Mutating a nanobody against a Pseudomonas citronellolis DUF2247 protein

The target is a DUF2247 family protein from Pseudomonas citronellolis.

Target sequence: MVLDGGFCFSEAPWLGWGDIAYGLEHGFLSPVGVVEYAVEGLSAESPVEEYELACMTGDDASDVRECVGRLAASSAQDIEEAKKSWIFLIFLWVFNNKNKYRDPLGVLRSCMRILIIQSLLLL

Starting nanobody, numbered sequentially along the chain: QVQLQESGGGSVQPGGSLTLSCAASGYTEDIKFMGWFRQAPGKENEGVAAIIVKNGVPTYADSVKGRFTISRDNAKDTVYLRMNSLKPEDTAIYYCASSKGYHFKPETYDYWGQGTQVTVSS

Modelled complex:
């Protein structure tokens, strides 16, 4: 399941680049969605990497992943907090878009299994 | 080689409006950003607004956000800065600039216009 980058920016303003990298890695954001997120957050104080990212397209998928990796590496990351943020976003997305899914609860269950199973395996 | 030509500067009263334009000519294919910078007397050159050429995404300095609008003519290499609700502190020489890089910093811009004076006074 893939969320819109603009949705993620507007509903979860606390996200860091580590959280975005997590969502990209697990398929909750596409490269296009990451670019959309970067565009929404762009400001005069943004570093070069964020401007580079905002100029990319979906055709630049490997470059997007590399750029997000550099951005994520410059900040502390907490995988458990990233999971909480994506659980929130996935739930809110499915709730707001339930008419687009044949089985919205089934979609939620599938996403939660991925997130929960990975946590149990790390124990 | 890129040449930039500014127009639209002038004098207005506080609360007034002006629109600056910047026409780019020459080899413009490598340009990724076009933007407006300003320098008031005794102050450093500062970024005002910039636009990503490829997708039209704007960026603004906090001091002008909500009052200024940068836009680009899709059919031309021309960028506009619409300035509303002008204040005395907006008085400066305004420069159009273009960059092959991805920055909102004046030192990273490759080509510069000659500047146009904007004066806001009663």
């Amino acid at each position: 399941m893939v969320l819109d980058g603009g949705f993620c920016f507007s509903e979860a303003p606390w996200l860091g680049w580590g959280d975005i990298a997590y969502g990209l890695e697990h398929g909750f954001l596409s490269p296009v969605g990451v670019v959309e997120y970067a565009v929404e957050g762009l400001s005069a104080e943004s570093p070069v990497e964020e401007y580079e990212l905002a100029c990319m397209t979906g055709d630049d998928a490997s470059d997007v992943r590399e750029c997000v990796g550099r951005l994520a590496a410059s900040s502390a990351q907490d995988i458990e907090e990233a999971k909480k943020s994506w659980i929130f976003l996935i739930f809110l997305w499915v709730f707001n878009n339930k008419n687009k899914y044949r089985d919205p609860l089934g979609v939620l269950r599938s996403c939660m299994r991925i997130l929960i199973i990975q946590s149990l395996l790390l124990l | 080689q890129v040449q930039l030509q500014e127009s639209g500067g002038g004098s207005v009263q506080p609360g007034g409006s002006l629109t600056l334009s910047c026409a780019a000519s020459g080899y413009t294919e490598d340009i990724k950003f076009m933007g407006w910078f300003r320098q008031a007397p005794g102050k450093e050159n500062e970024g005002v607004a910039a636009i990503i050429v490829k997708n039209g995404v704007p960026t603004y300095a906090d001091s002008v956000k909500g009052r200024f609008t940068i836009s680009r003519d899709n059919a031309k290499d021309t960028v506009y800065l619409r300035m509303n609700s002008l204040k005395p502190e907006d008085t400066a020489i305004y420069y159009c600039a273009s960059s092959k890089g991805y920055h909102f910093k004046p030192e990273t811009y490759d080509y510069w216009g000659q500047g146009t004076q904007v004066t806001v006074s009663s």

All structures and outcomes here were computed, so calling a mutation positive or negative reflects a prediction about the interface and not a measured affinity.

Step 1 was Y102L, in CDR3, and the predicted effect was negative. The nanobody's Y102 had rested against the helical target residues Y51, E52 and C55, whereas the leucine variant could not be placed on the target with confidence. Leucine is smaller and lacks the ring and hydroxyl, so it may have supplied too little contact surface in this background.

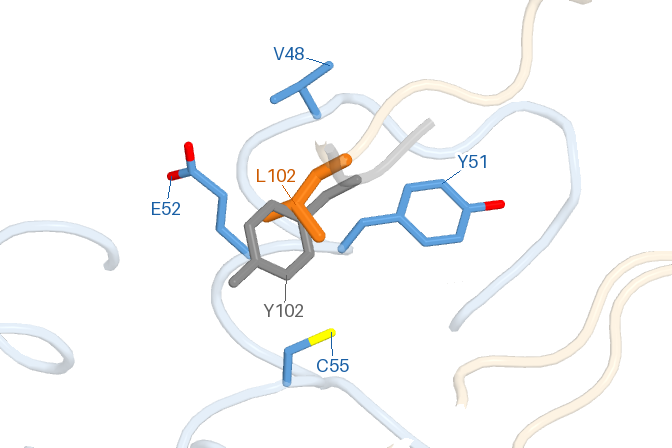
Y102L beside target V48, Y51, E52 and C55, with the old side chain in gray, the new one in orange and target residues in blue. The close-ups each come from a single predicted structure, whose polar contacts are dashed; the text goes by what most predictions agree on, which may be fewer bonds.

Step 2, N55G in CDR2, also had a negative predicted effect. The nanobody's N55 had formed a hydrogen bond to the backbone of target A54, and with glycine no reliable binding mode emerged. Glycine has no side-chain amide to make that bond and also loosens a loop, and either could have contributed.

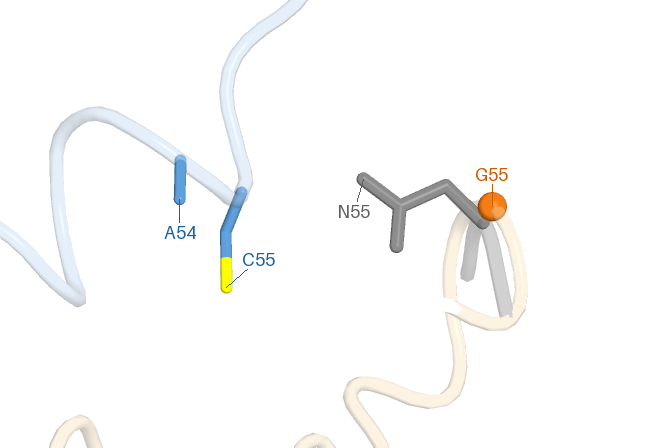
N55G overlaid on the parent pose, near target A54 and C55.

In step 3, Y102K gave a negative prediction. The tyrosine's packing against target Y51, E52 and C55 gave way to an uncertain pose. A lysine might in principle pair with target E52, but a flexible, charged chain was probably a poor substitute for a ring on this partly nonpolar patch.

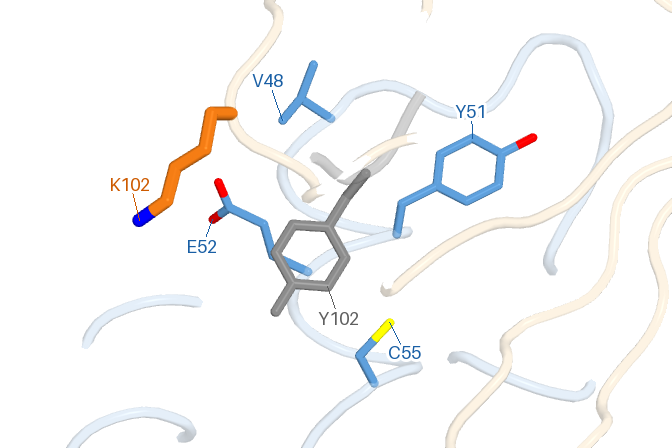
Y102K overlaid on the parent pose, with target V48, Y51, E52 and C55.

Step 4 combined F33N/T59S/H103L, and the predicted effect was negative. In the parent sequence, F33 in CDR1 had touched target Y51 and C55, T59 in CDR2 had met target S43, and H103 in CDR3 had leaned on target V48. The variant had no dependable pose. Putting a polar asparagine against the target's tyrosine ring was a plausible cost, but none of the three mutations was tested alone.

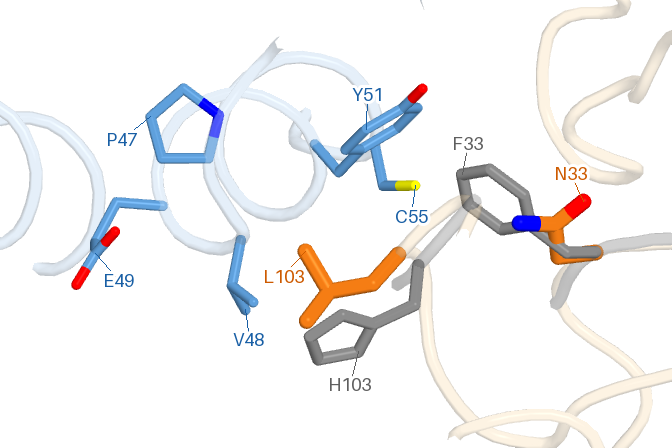
H103L and F33N overlaid on the parent pose, with target P47, V48, E49, Y51 and C55.

For step 5, F104Y in CDR3, the prediction was negative. The nanobody's F104 had packed against target A44, in a loop, and target Y51, in a helix. Adding just a hydroxyl left the complex poorly defined, which suggested that this site lacked either room or a hydrogen-bond partner for a polar tip.

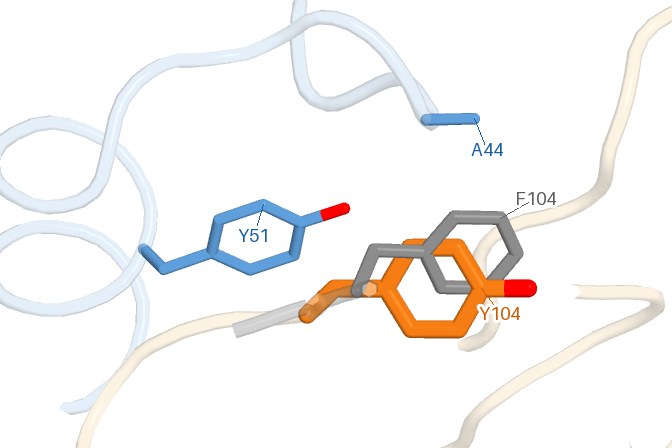
F104Y overlaid on the parent pose, beside target A44 and Y51.

Step 6 tried F104R, again with a negative predicted effect. Arginine replaced the ring that had contacted target A44 and Y51, and no convincing pose was found, despite the acidic target E45 nearby. Together with the tyrosine result, this pointed to a preference for a purely nonpolar side chain. The starting nanobody remained the parent sequence.

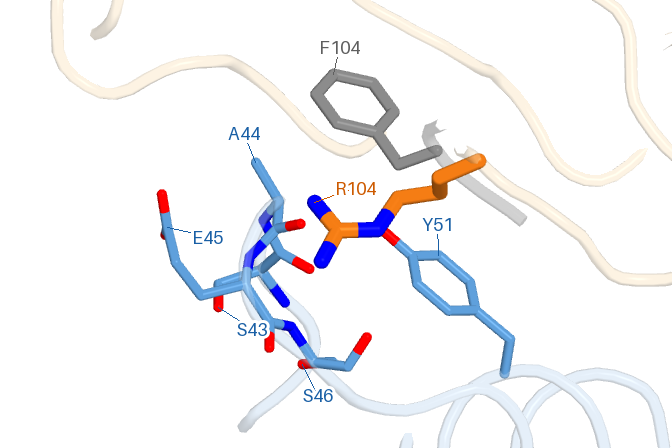
F104R overlaid on the parent pose, with target S43, A44, E45, S46 and Y51.

Step 7 combined F33L/T59G/K100T. The predicted effect was positive, and all three were carried into the new parent sequence. The nanobody's L33 kept the contact with target Y51 but lost the one with C55. Where T59 had packed against target S43, G59 only grazed the target loop at L42, S43 and A44. Position 100 in CDR3 made no lasting target contact as either lysine or threonine. Meanwhile, the nanobody's I52 gained a contact with target Y51. Smaller side chains may have let the surfaces settle together differently, but the gain could not be assigned to any one mutation.

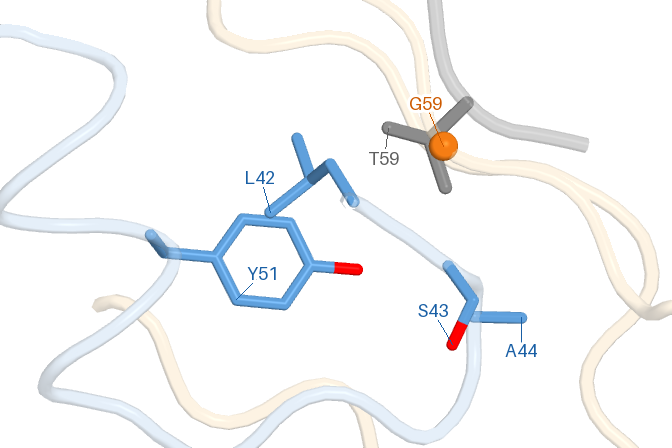
T59G next to target L42, S43, A44 and Y51.

Step 8 was N55A, and its predicted effect was strongly negative. The nanobody again lost the asparagine that had bonded to the backbone of target A54, and the pose became uncertain. Alanine does not loosen a loop as glycine does, so the missing amide was the simplest explanation covering both variants.

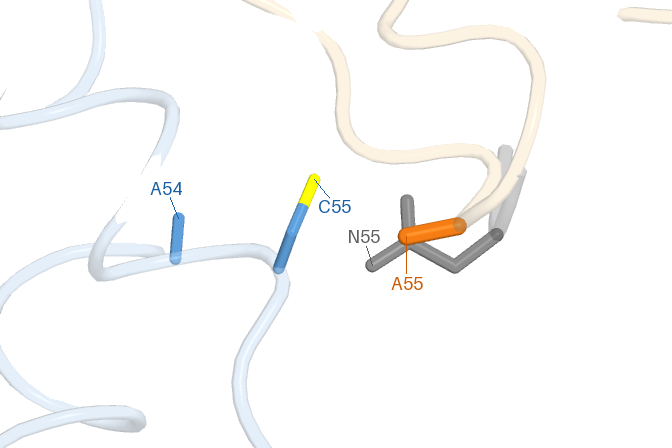
N55A near target A54 and C55.

Step 9 repeated Y102L on the current parent sequence, and this time the predicted effect was positive, so it was kept. The nanobody's Y102 had by now been touching target V48 as well as Y51, E52 and C55. Leucine gave up V48 and retained the rest, which by itself did not explain a gain. Only F33L/T59G/K100T distinguished this background from that of step 1, so those mutations had changed what position 102 could accept, perhaps by altering the packing around target Y51.

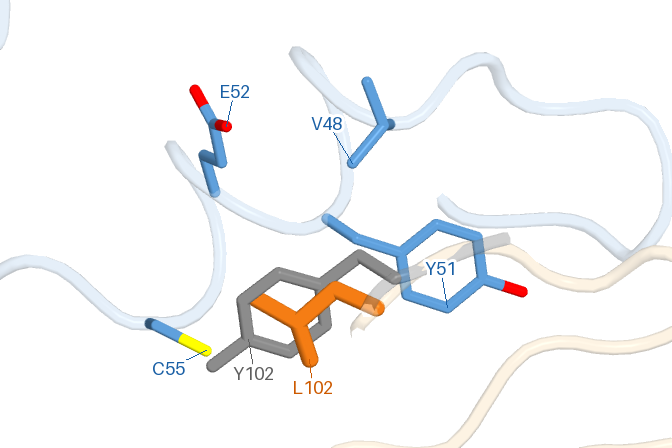
Y102L with target V48, Y51, E52 and C55.

In step 10, the prediction for I52L in CDR2 was negative. Both isoleucine and leucine packed against target Y51, A54 and C55, so the contacts offered no explanation. The two side chains have the same size but branch at different carbons, and isoleucine may have fitted this particular background better.

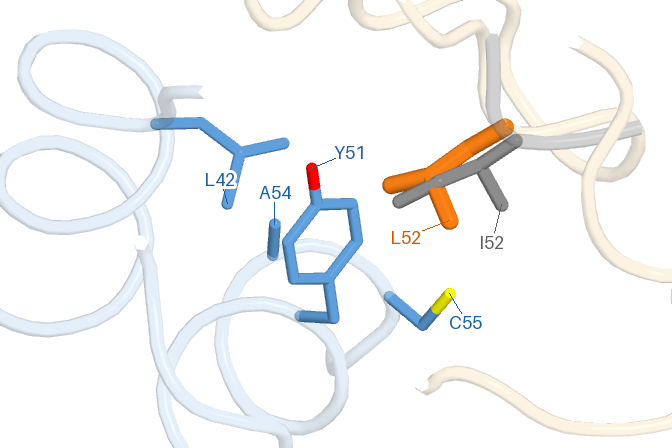
I52L among target L42, Y51, A54 and C55.

Step 11, V57W in CDR2, had a large negative predicted effect. The nanobody's V57 had made a compact hydrophobic contact with V39 on a target helix, while the tryptophan variant could not be docked with any certainty. The much larger indole ring probably did not fit in the space the valine had occupied.

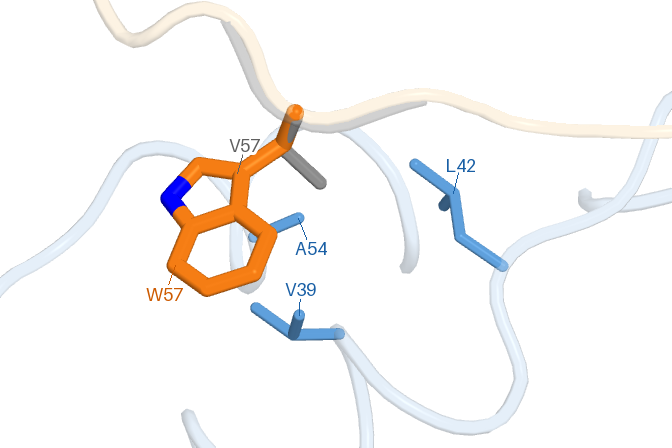
V57W overlaid on the parent pose, with target V39, L42 and A54.

Step 12 introduced H103D. Its predicted effect was positive, and it joined the parent sequence. The aspartate lay against target V48, as the histidine had, and elsewhere the nanobody's K54 gained a hydrogen bond to the backbone of target C55. Aspartate is not an obvious partner for valine, so the benefit may have been indirect, through a small shift in the loops or the pose that allowed the new bond.

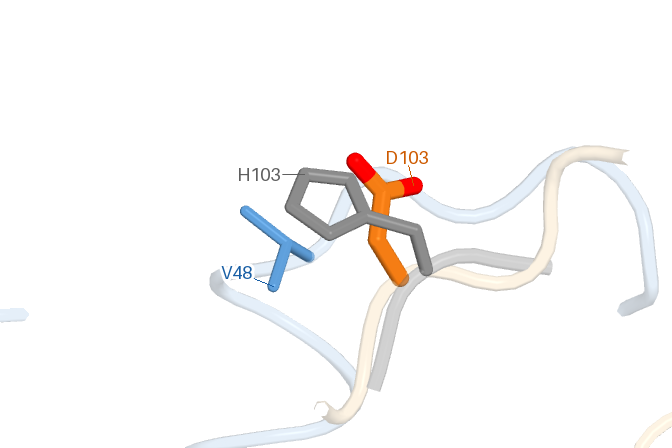
H103D beside target V48.

With Y109F in step 13, the predicted effect was positive, and this mutation was also retained. Neither residue at this CDR3 position made a persistent contact with the target, so the contacts did not account for the result. Removing the hydroxyl might have affected how CDR3 sat against the rest of the nanobody.

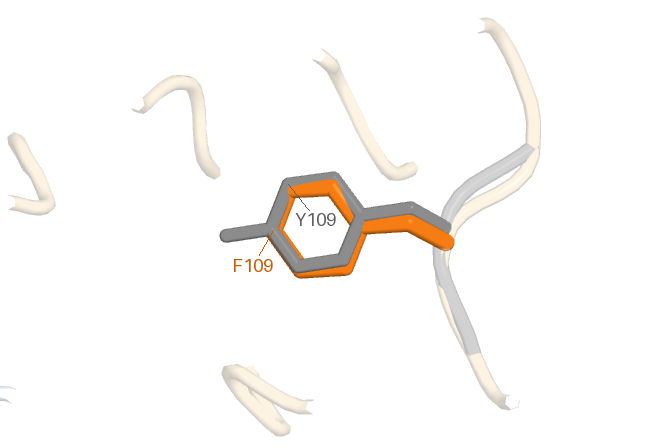
Y109F, with no target residue close enough to be drawn.

Step 14 revisited I52L, now alongside D103 and F109, and the predicted effect was neutral. Leucine kept isoleucine's contacts with target A54 and C55 but lost Y51. The penalty from step 10 did not recur even with that loss, so any preference between the isomers seemed to depend on the background. The parent sequence kept I52.

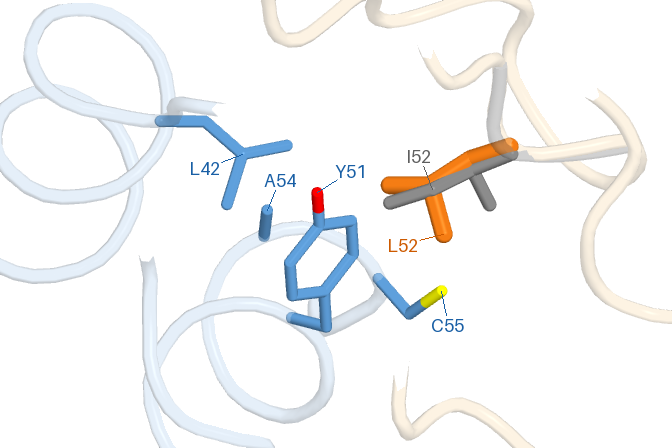
I52L with target L42, Y51, A54 and C55 around it.

Step 15 was L102M, which left the prediction essentially unchanged. Methionine packed against target Y51, E52 and C55 just as leucine had, suggesting that either medium-sized nonpolar side chain could cover the patch. The parent sequence kept L102.

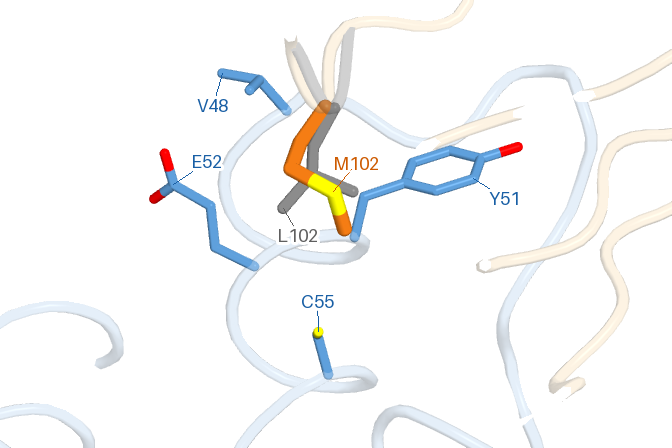
L102M alongside target V48, Y51, E52 and C55.

The best design overall was the one reached at step 13, carrying F33L/T59G/K100T/Y102L/H103D/Y109F. It was predicted to be far better than the start, and its interface was modelled with confidence.

Final sequence: QVQLQESGGGSVQPGGSLTLSCAASGYTEDIKLMGWFRQAPGKENEGVAAIIVKNGVPGYADSVKGRFTISRDNAKDTVYLRMNSLKPEDTAIYYCASSTGLDFKPETFDYWGQGTQVTVSS

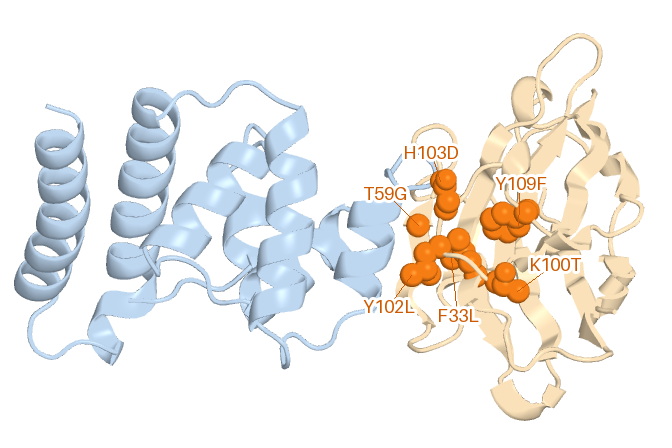
The whole final complex, with the target in pale blue, the nanobody in pale orange and the side chains that differ from the start as orange spheres.

Taken together, the predictions favored nonpolar packing around target Y51, which was contacted by the nanobody's L33, A50, I52, L102 and F104. Phenylalanine was preferred at 104, where it also reached target A44. Position 102 took leucine or methionine once F33L/T59G/K100T was present, isoleucine was the safer choice at 52, and a compact valine suited 57, opposite target V39.

The predictions also favored hydrogen bonds to the target backbone. The nanobody's N55 bonded to target A54 and its K54 to target C55, while the backbone of framework residue Y60 paired with that of target A44. D103 and F109 each helped, possibly indirectly. The nanobody's D62 sat close to target E45, a pairing of like charges that was never tested.

The changes to avoid, on these predictions, were removing the amide at 55, adding a bulky ring at 57, putting a hydroxyl or positive charge at 104 and, at least in the starting background, using lysine at 102. As Y102L showed, a mutation that was disfavored in one parent sequence could be favored in another.